Antibody substitutions against a GCN5 N-acetyltransferase

A tyrosine on one helix of the target, the N-acetyltransferase GCN5 from Paenibacillaceae, met three side chains of the starting antibody Fv at once. All structures and binding changes described here were computed, and none was checked by measurement.

Target sequence: MSRYRFYPMTKDRALQISKWQYEYPYSMYNMDSSEDSILELMNGEYYYALDEHDDLIGFICVGESARVLGGYTAGIYTDLRKLDMGLGLKPDLAGNGRGQEFLSQVLSFLNNQFSGREYQLVVAAFNERAIKVYERIGFVKETHFMSKYEEKELEFISMSYIKKNE

Starting Fv: VH: QVQLQESGPELVKPGASVKISCKASGYTFTNYLMSWVKQSNGKSLEWIGIIPTRYGYTNYNQKFKGKATLTVDQASSTAYMQLNSLTSEDSAVYYCVRLSVVENFRLYWGQGTTLTVSS VL: DIVLTQSPSSIYASLGERVTLTCKASQDDDVIINWFQQKPGKSPKTLIYRTDKLADGVPSRFSGGGSGQDYSLTISSLEFEDIGIYYCLQTVNLPFTFGGGTRLEIK

Computed backbone of the complex, before any changes:
């Protein structure tokens, strides 16, 4: 059923992910291999993803690591039934139509791991590619807000995944 | 092992301020939220506020706005609550309570700090 | 604000009896209820989180459940060590709110 497997972050995988390089305009998501970047990935809220060939394809984070300061000031973290999530695909996969399948598998993992919580994420408003993927899966845009990212104010959009009632 | 060690009992005069500390250990401090709870007369429980230890943006119960100020020091993994303009109504036991948004808000309670406001 | 109403305010029960405590939420079908026990002079001890999950180290005679507005904590067979006050707490929306407590005593 699940094509991808998710594991708690390890130092080796954190080092690999920290070296990923995205092309403009997504290069602002690049990490460095600094001690701070590795400590972030190793904080206990990150998971790495492998495909069926054991190749590293992406990562996810949950909780405080998926939140941003601007979201607190915009009041998007007041409905505590929602689990905050973040994800990233390996750069050479991100533009090649893999996002929808990856997100679907991420939601399946989170449903099993966290007992089927509702989900919320934030995405930079310029990232139309990711927003379209989120919308196709069933995320709905909610709040637009400003938050600081690497010394610059950027517009973000909160999006929520609301489980269909049956 | 998760531990929350609150500062010791306080005896203070009306009109003064007090700062209660909650030293955390055994976990990644910045992954969790810290909340504070007032227990009056050994029974009545009231939520005071919550502070995300990573970002420091505090949400207060309206009843305690202006009374309580929540802060954190990440370097020492310590949360603080300052109570201002103390009256006898502020005499209570105060708990720090660790919460996780990931662990379905499973709570860990500190041992409590008794505050007595007496002239 | 979500109001939690606990009943009864006191229970007197015999050792070995099945005891059920209730917590009624005012308005929200999707509340998350935590249950905790407090013994005289002690800090609270979490028994149940996320409505029905047993906390580590808590005896299996404790269970929680419910949905919508109606939630309960059950002790399948009362033991002497279960004396104390039991509180429900919702952590679904700010401000967090507590029930008024149920005192449990042995006849």
């Amino acid at each position: 059923m699940s094509r991808y497997r998710f594991y708690p972050m390890t130092k080796d995988r954190a080092l690999q992910i920290s070296k990923w390089q995205y092309e403009y305009p997504y290069s602002m998501y690049n990490m460095d291999s600094s001690e701070d970047s590795i400590l972030e990935l190793m904080n206990g809220e990150y998971y790495y993803a492998l495909d069926e060939h054991d190749d590293l394809i992406g990562f996810i984070c949950v909780g405080e690591s998926a939140r941003v300061l601007g979201g607190y000031t915009a009041g998007i973290y007041t409905d505590l039934r929602k689990l905050d999530m973040g994800l990233g695909l390996k750069p050479d996969l991100a533009g090649n139509g893999r996002g929808q399948e990856f997100l679907s598998q991420v939601l399946s993992f989170l449903n099993n791991q966290f007992s089927g919580r509702e989900y919320q994420l934030v995405v930079a408003a310029f990232n139309e590619r990711a927003i379209k993927v989120y919308e196709r899966i069933g995320f709905v845009k909610e709040t637009h807000f400003m938050s600081k990212y690497e010394e610059k104010e950027l517009e973000f959009i909160s999006m929520s995944y609301i489980k269909k009632n049956e | 092992q998760v531990q929350l060690q609150e500062s010791g009992p306080e005896l203070v005069k009306p009109g003064a301020s007090v700062k209660i500390s909650c030293k955390a250990s055994g976990y990644t401090f910045t992954n969790y939220l810290m909340s504070w709870v007032k227990q009056s007369n050994g029974k009545s429980l009231e939520w005071i506020g919550i502070i995300p230890t990573r970002y420091g943006y505090t949400n207060y119960n309206q009843k305690f706005k202006g009374k309580a100020t929540l802060t954190v020091d990440q370097a020492s993994s310590t949360a603080y609550m300052q109570l201002n303009s103390l009256t006898s109504e502020d005499s209570a036991v105060y708990y720090c309570v660790r919460l996780s948004v990931v662990e379905n808000f499973r709570l860990y309670w500190g041992q409590g700090t008794t505050l007595t406001v007496s002239s | 604000d979500i109001v939690l109403t606990q009943s009864p305010s006191s229970i007197y029960a015999s050792l070995g009896e099945r005891v059920t405590l209730t917590c009624k939420a005012s308005q929200d079908d999707d509340v998350i209820i935590n249950w905790f026990q407090q013994k005289p002079g002690k800090s609270p001890k979490t028994l149940i989180y996320r409505t029905d999950k047993l906390a580590d180290g808590v005896p299996s005679r404790f269970s929680g459940g419910g949905s919508g507005q109606d939630y309960s904590l059950t002790i399948s067979s009362l033991e002497f060590e279960d004396i104390g006050i039991y509180y429900c707490l919702q952590t679904v929306n700010l401000p967090f709110t507590f029930g008024g407590g149920t005192r449990l005593e042995i006849k």

Antibody residues carry H: or L: for the heavy or light chain and are numbered sequentially along each, while target residues have no prefix. The tyrosine was Y72, contacted by H:P52, H:Y55 and H:Y57 of CDR-H2. Nearby lay the acidic E40, E45 and E64, while CDR-H3 and CDR-L3 met L80. Each variant was built on and compared with the reference, the best design up to that point.

H:Y55->D with H:V102->L sharply reduced predicted binding. The tyrosine had hydrogen-bonded to the R67 backbone and lain against R67, V68, L69 and Y72, whereas the short, charged aspartate only grazed the last two. H:R54 also lost its salt bridge to E40. In CDR-H3, leucine kept valine's contacts with V62 and F114 and added E45, so the missing ring seemed the likelier cause.

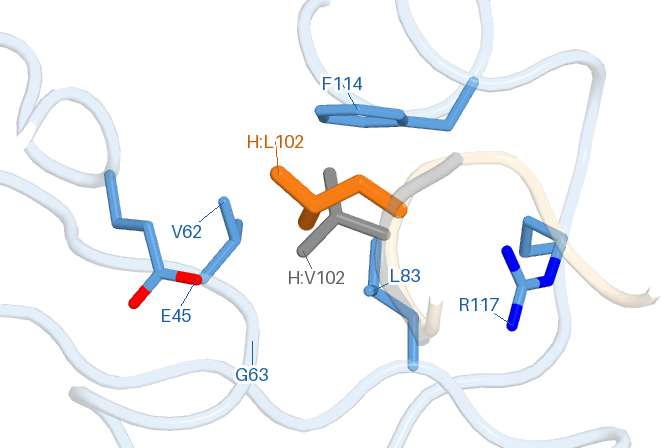
H:V102->L near target V62, F114 and E45, with the old side chain gray, the new one orange and target residues blue. Throughout, dashed lines are the polar contacts of just the one model drawn; the description keeps to bonds found in a majority of the models.

H:Y57->P with L:L94->E was far less likely to bind, by the model. H:Y57 had rested on Y72 and T73, and L:L94 in CDR-L3 had brushed T78 and L80. The variant could not be placed reliably, so its contacts were unknown. Proline may have distorted CDR-H2, or glutamate may have suited the nonpolar L80 poorly.

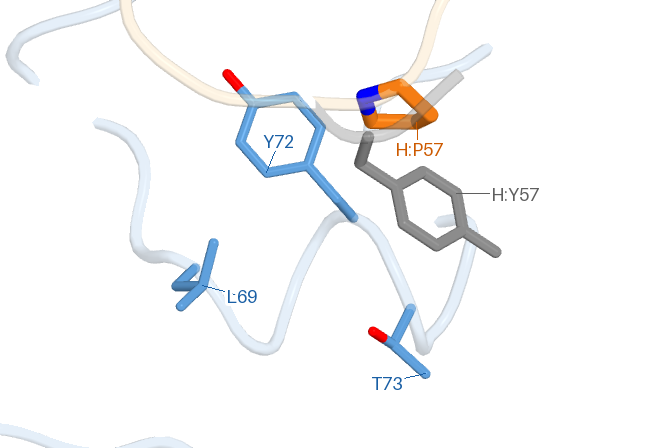
H:Y57->P beside target L69, Y72 and T73.

Under H:Y55->Q and H:Y57->L, predicted binding fell steeply. Leucine still covered Y72 and T73, but glutamine lost the R67 hydrogen bond and made only glancing contact with R67, L69 and Y72. A flexible amide apparently could not replace the broad ring, though the leucine may have contributed.

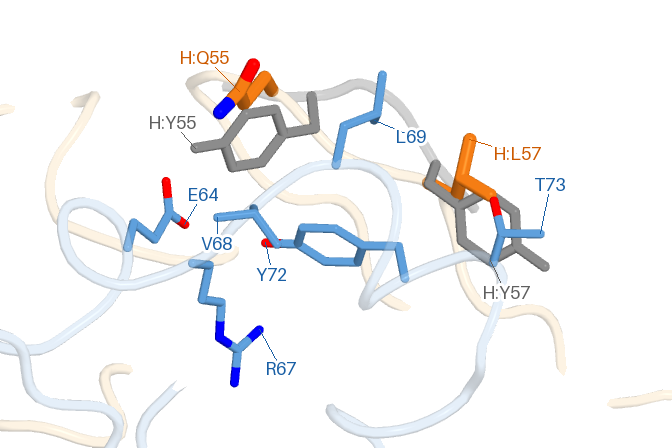
H:Y55->Q and H:Y57->L along target R67, V68, L69, Y72 and T73.

H:N59->T with L:D28->N left predicted binding about the same. H:N59 in CDR-H2 gave up a marginal contact with T78, and position L:28 in CDR-L1 had no lasting partner in either form. L:I32 gained contact with R81, but these peripheral substitutions seemed to matter little, and the starting design remained the reference.

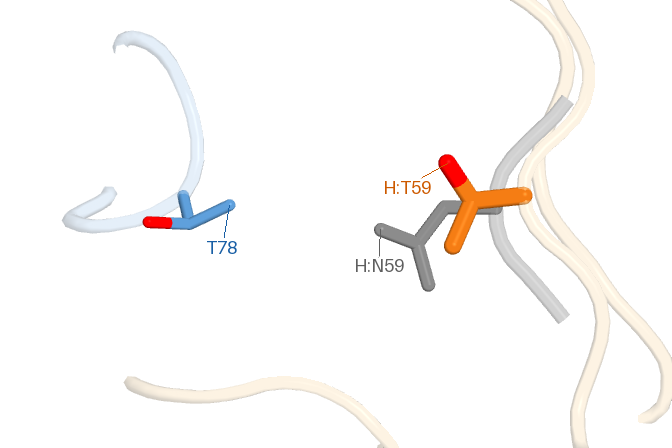
H:N59->T near target T78.

H:F105->L with L:T91->S improved predicted binding and became the reference. Leucine in CDR-H3 sat against L80 as phenylalanine had, while serine in CDR-L3, like threonine, hardly reached it. H:V101 shifted its packing from G63 to L80 and L83, and the L:D30 backbone gained a hydrogen bond to R81, although H:L33 loosened on E64. The two smaller side chains may have let the loops settle around L80, but their effects were not separated.

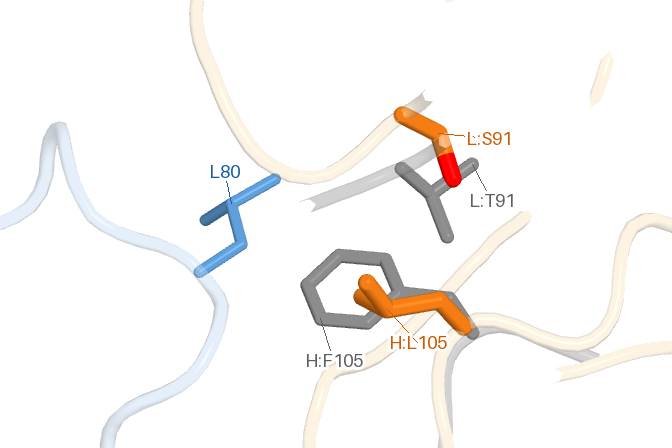
H:F105->L and L:T91->S around target L80.

With H:R54->H and H:V101->M, the Fv was much less likely to bind, by the model. The CDR-H2 arginine had formed salt bridges with E40 and E45, hydrogen-bonded to S65 and leaned on E64. Histidine, shorter and mostly uncharged, held none of these. Methionine retained valine's contacts with L80 and L83, which pointed to the lost arginine.

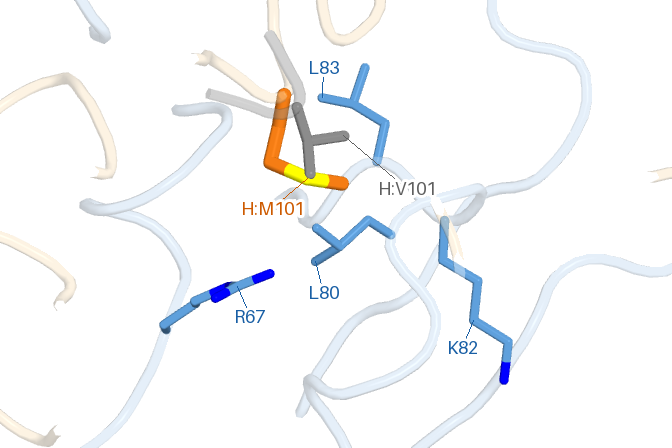
H:V101->M near target L80 and L83.

Predicted binding was essentially unchanged by H:T30->I with H:Y57->F, and the reference stood. Position H:30 in CDR-H1 only skimmed E64 before and after, and L:D30 lost its bond to R81. Phenylalanine kept the contacts with Y72 and T73, suggesting that the hydroxyl of H:Y57 was dispensable.

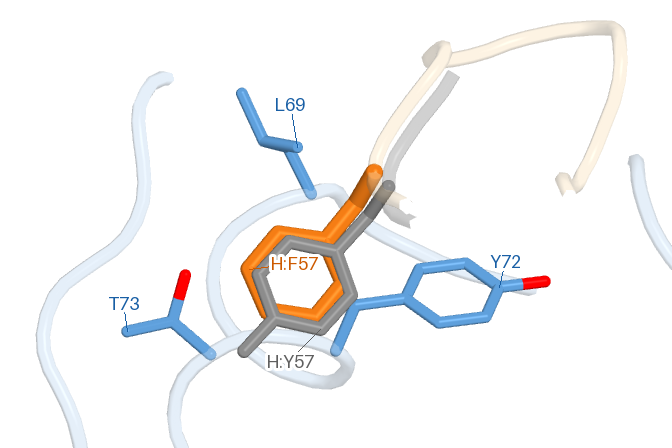
H:Y57->F against target Y72 and T73.

H:N31->S and H:L33->D, both in CDR-H1, greatly reduced predicted binding. The asparagine had hydrogen-bonded to the N43 backbone and rested on E45, and the leucine had lightly touched E64 and Y72. No dependable complex emerged. Serine may have been too short to reach N43, and E64 may have repelled the aspartate.

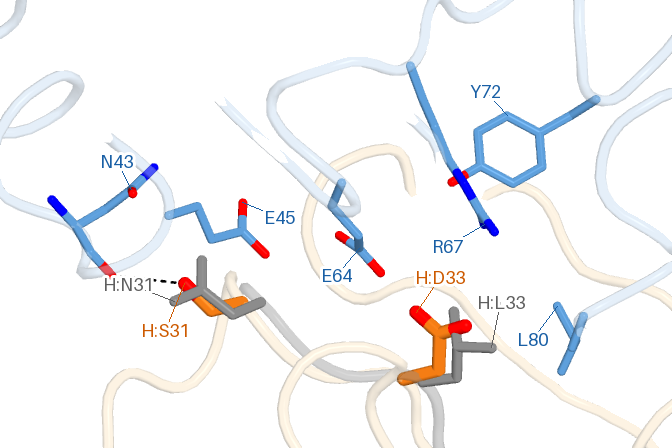
H:N31->S and H:L33->D near target N43, E45, E64 and Y72.

For H:R54->S with L:K53->Y, the model made binding far less likely. Serine offered a hydrogen bond to E64 in place of arginine's salt bridges, and H:Y55 slipped off R67 and H:V101 off L80. Position L:53 in CDR-L2 stayed at the fringe of S115. A small neutral side chain apparently could not satisfy the glutamate cluster.

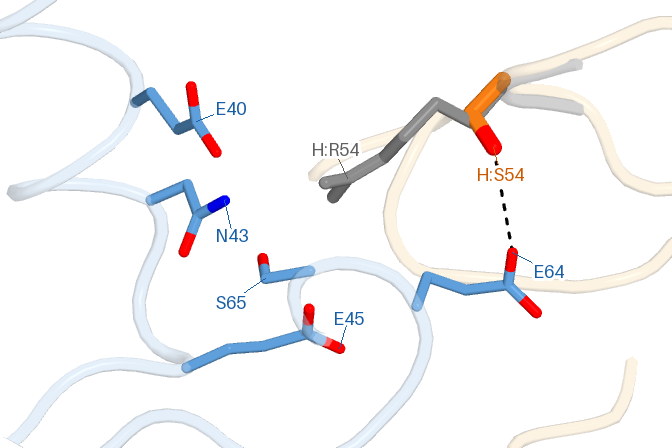
H:R54->S among target E40, E45, E64 and S65.

H:Y57->F with L:D30->R made no clear difference to predicted binding and was not kept. Phenylalanine again held Y72 and T73. The CDR-L1 arginine formed a salt bridge with E118 but brought its charge close to R81, whose backbone hydrogen bond passed from L:D30 to L:D29. Attraction and repulsion may have cancelled.

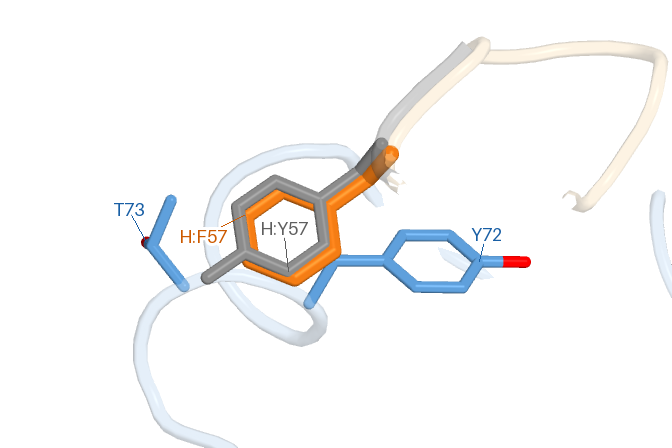
H:Y57->F beside target Y72 and T73.

H:R54->S with H:Y55->I brought a large drop in predicted binding. Serine again traded the salt bridges for a bond to E64, and isoleucine lost R67 and V68 and scarcely met L69 and Y72. H:Y57 moved from T73 toward L69, and H:V101 left L80 and L83. A nonpolar side chain alone seemed unable to do the work of H:Y55, though the missing arginine confounded this.

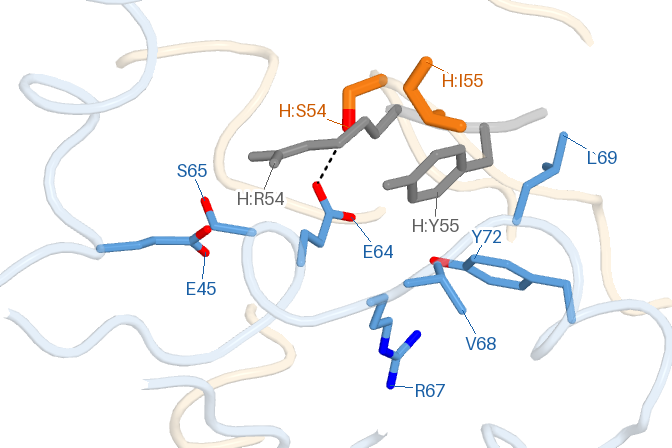
H:R54->S and H:Y55->I near target E45, E64, R67, L69 and Y72.

H:P52->E with H:Y55->A was, by the model, much less likely to bind. Both original residues had lain against Y72, and the variant had no trustworthy placement. Alanine could hardly have spanned the tyrosine's surface, and glutamate probably added an unwelcome charge near E64.

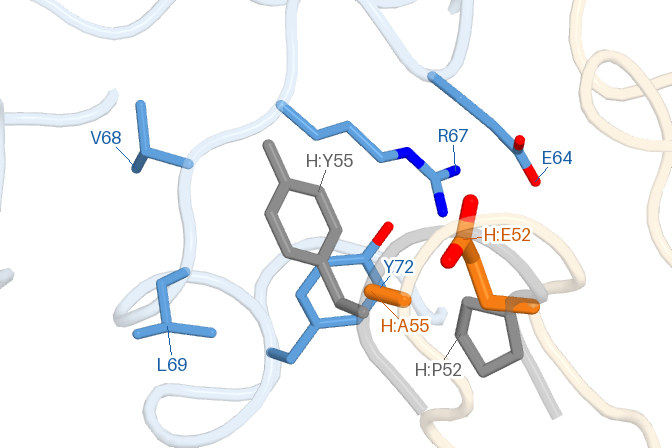
H:P52->E and H:Y55->A near target E64, R67, L69 and Y72.

After H:V102->Q and L:F96->L, predicted binding was reduced. Glutamine stayed on V62 and F114 and added a hydrogen bond to E45, but leucine in CDR-L3 largely lost phenylalanine's hold on L80, and L:D30 lost its bond to R81. Thinner cover of L80, or a polar amide against nonpolar residues, may have outweighed the new bond.

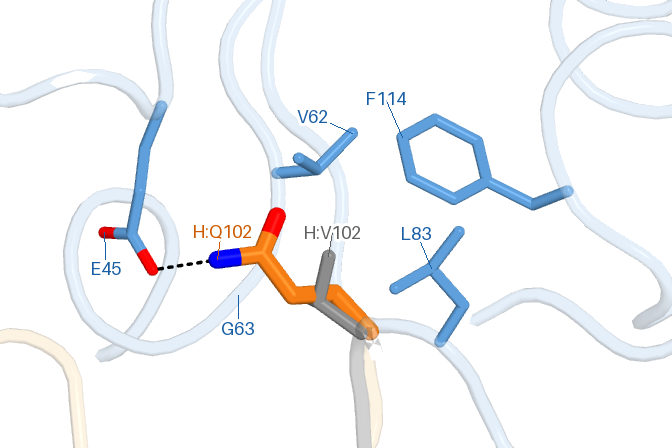
H:V102->Q near target E45, V62 and F114.

H:P52->A with L:V31->Y was more likely to bind, by the model, and became the reference. Alanine preserved the contact with Y72, and position L:31 in CDR-L1 had no persistent target contact either way. L:D29 gained a salt bridge with R81, while H:V101 lost L83 and L:V92 lost its backbone hydrogen bond with L80. The substituted residues' own contacts did not explain the gain.

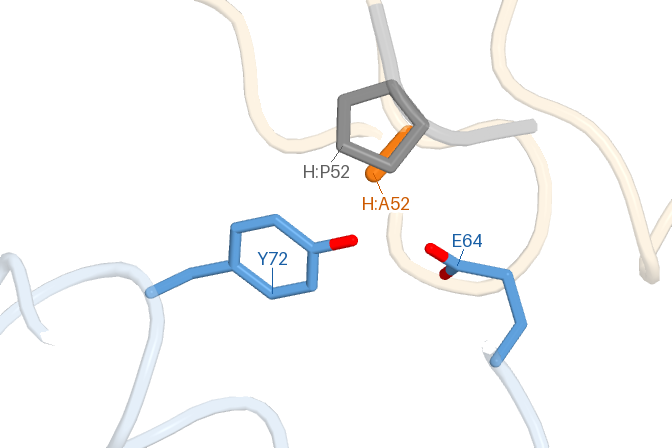
H:P52->A beside target Y72 and E64.

H:Y57->R with H:V101->T reduced predicted binding. Arginine kept Y72 but exchanged T73 for L69. Threonine lost valine's packing on L80 and its backbone hydrogen bond to R117, and H:N104 also let go of R117, although L:V92 regained its bond with L80. Both positions probably preferred less polar side chains.

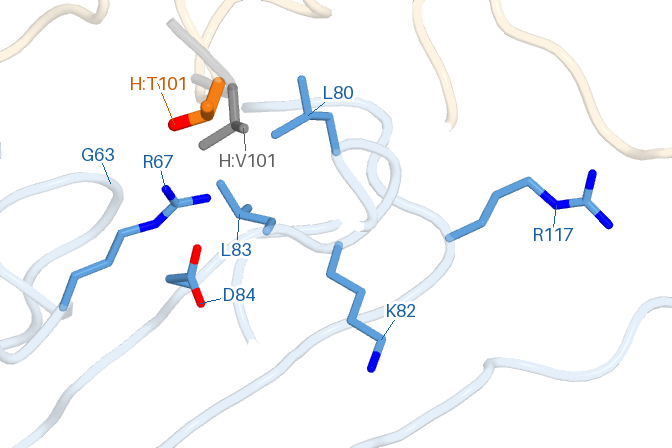
H:V101->T near target L80, L83 and R117.

The best design carried H:P52->A, H:F105->L, L:T91->S and L:V31->Y. Its predicted binding was improved over the start, and its interface was modelled with confidence.

Final Fv: VH: QVQLQESGPELVKPGASVKISCKASGYTFTNYLMSWVKQSNGKSLEWIGIIATRYGYTNYNQKFKGKATLTVDQASSTAYMQLNSLTSEDSAVYYCVRLSVVENLRLYWGQGTTLTVSS VL: DIVLTQSPSSIYASLGERVTLTCKASQDDDYIINWFQQKPGKSPKTLIYRTDKLADGVPSRFSGGGSGQDYSLTISSLEFEDIGIYYCLQSVNLPFTFGGGTRLEIK

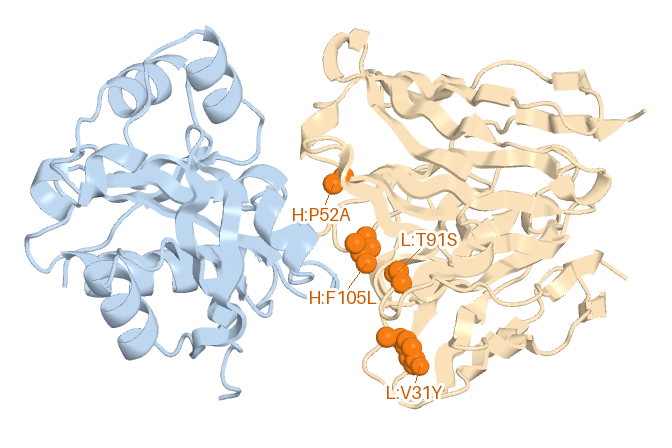
The final complex, with the target pale blue, the antibody pale orange and side chains that differ from the start as orange spheres.

The predictions favored a long, positive side chain at H:54 to bridge E40 and E45, and tyrosine at H:55 to cover R67, V68, L69 and Y72. Every variant replacing either fared far worse in the model, although each carried a second substitution. Against Y72 they favored a small nonpolar residue at H:52 and a ring at H:57, with or without its hydroxyl. L80 appeared to want valine at H:101, leucine at H:105 and phenylalanine at L:96, with a nonpolar H:102 on V62 and F114. The best design also placed H:N31 against the N43 backbone and an acidic L:D29 against R81. The model argued against new acids near E64, proline at H:57 and polar side chains on the nonpolar patches.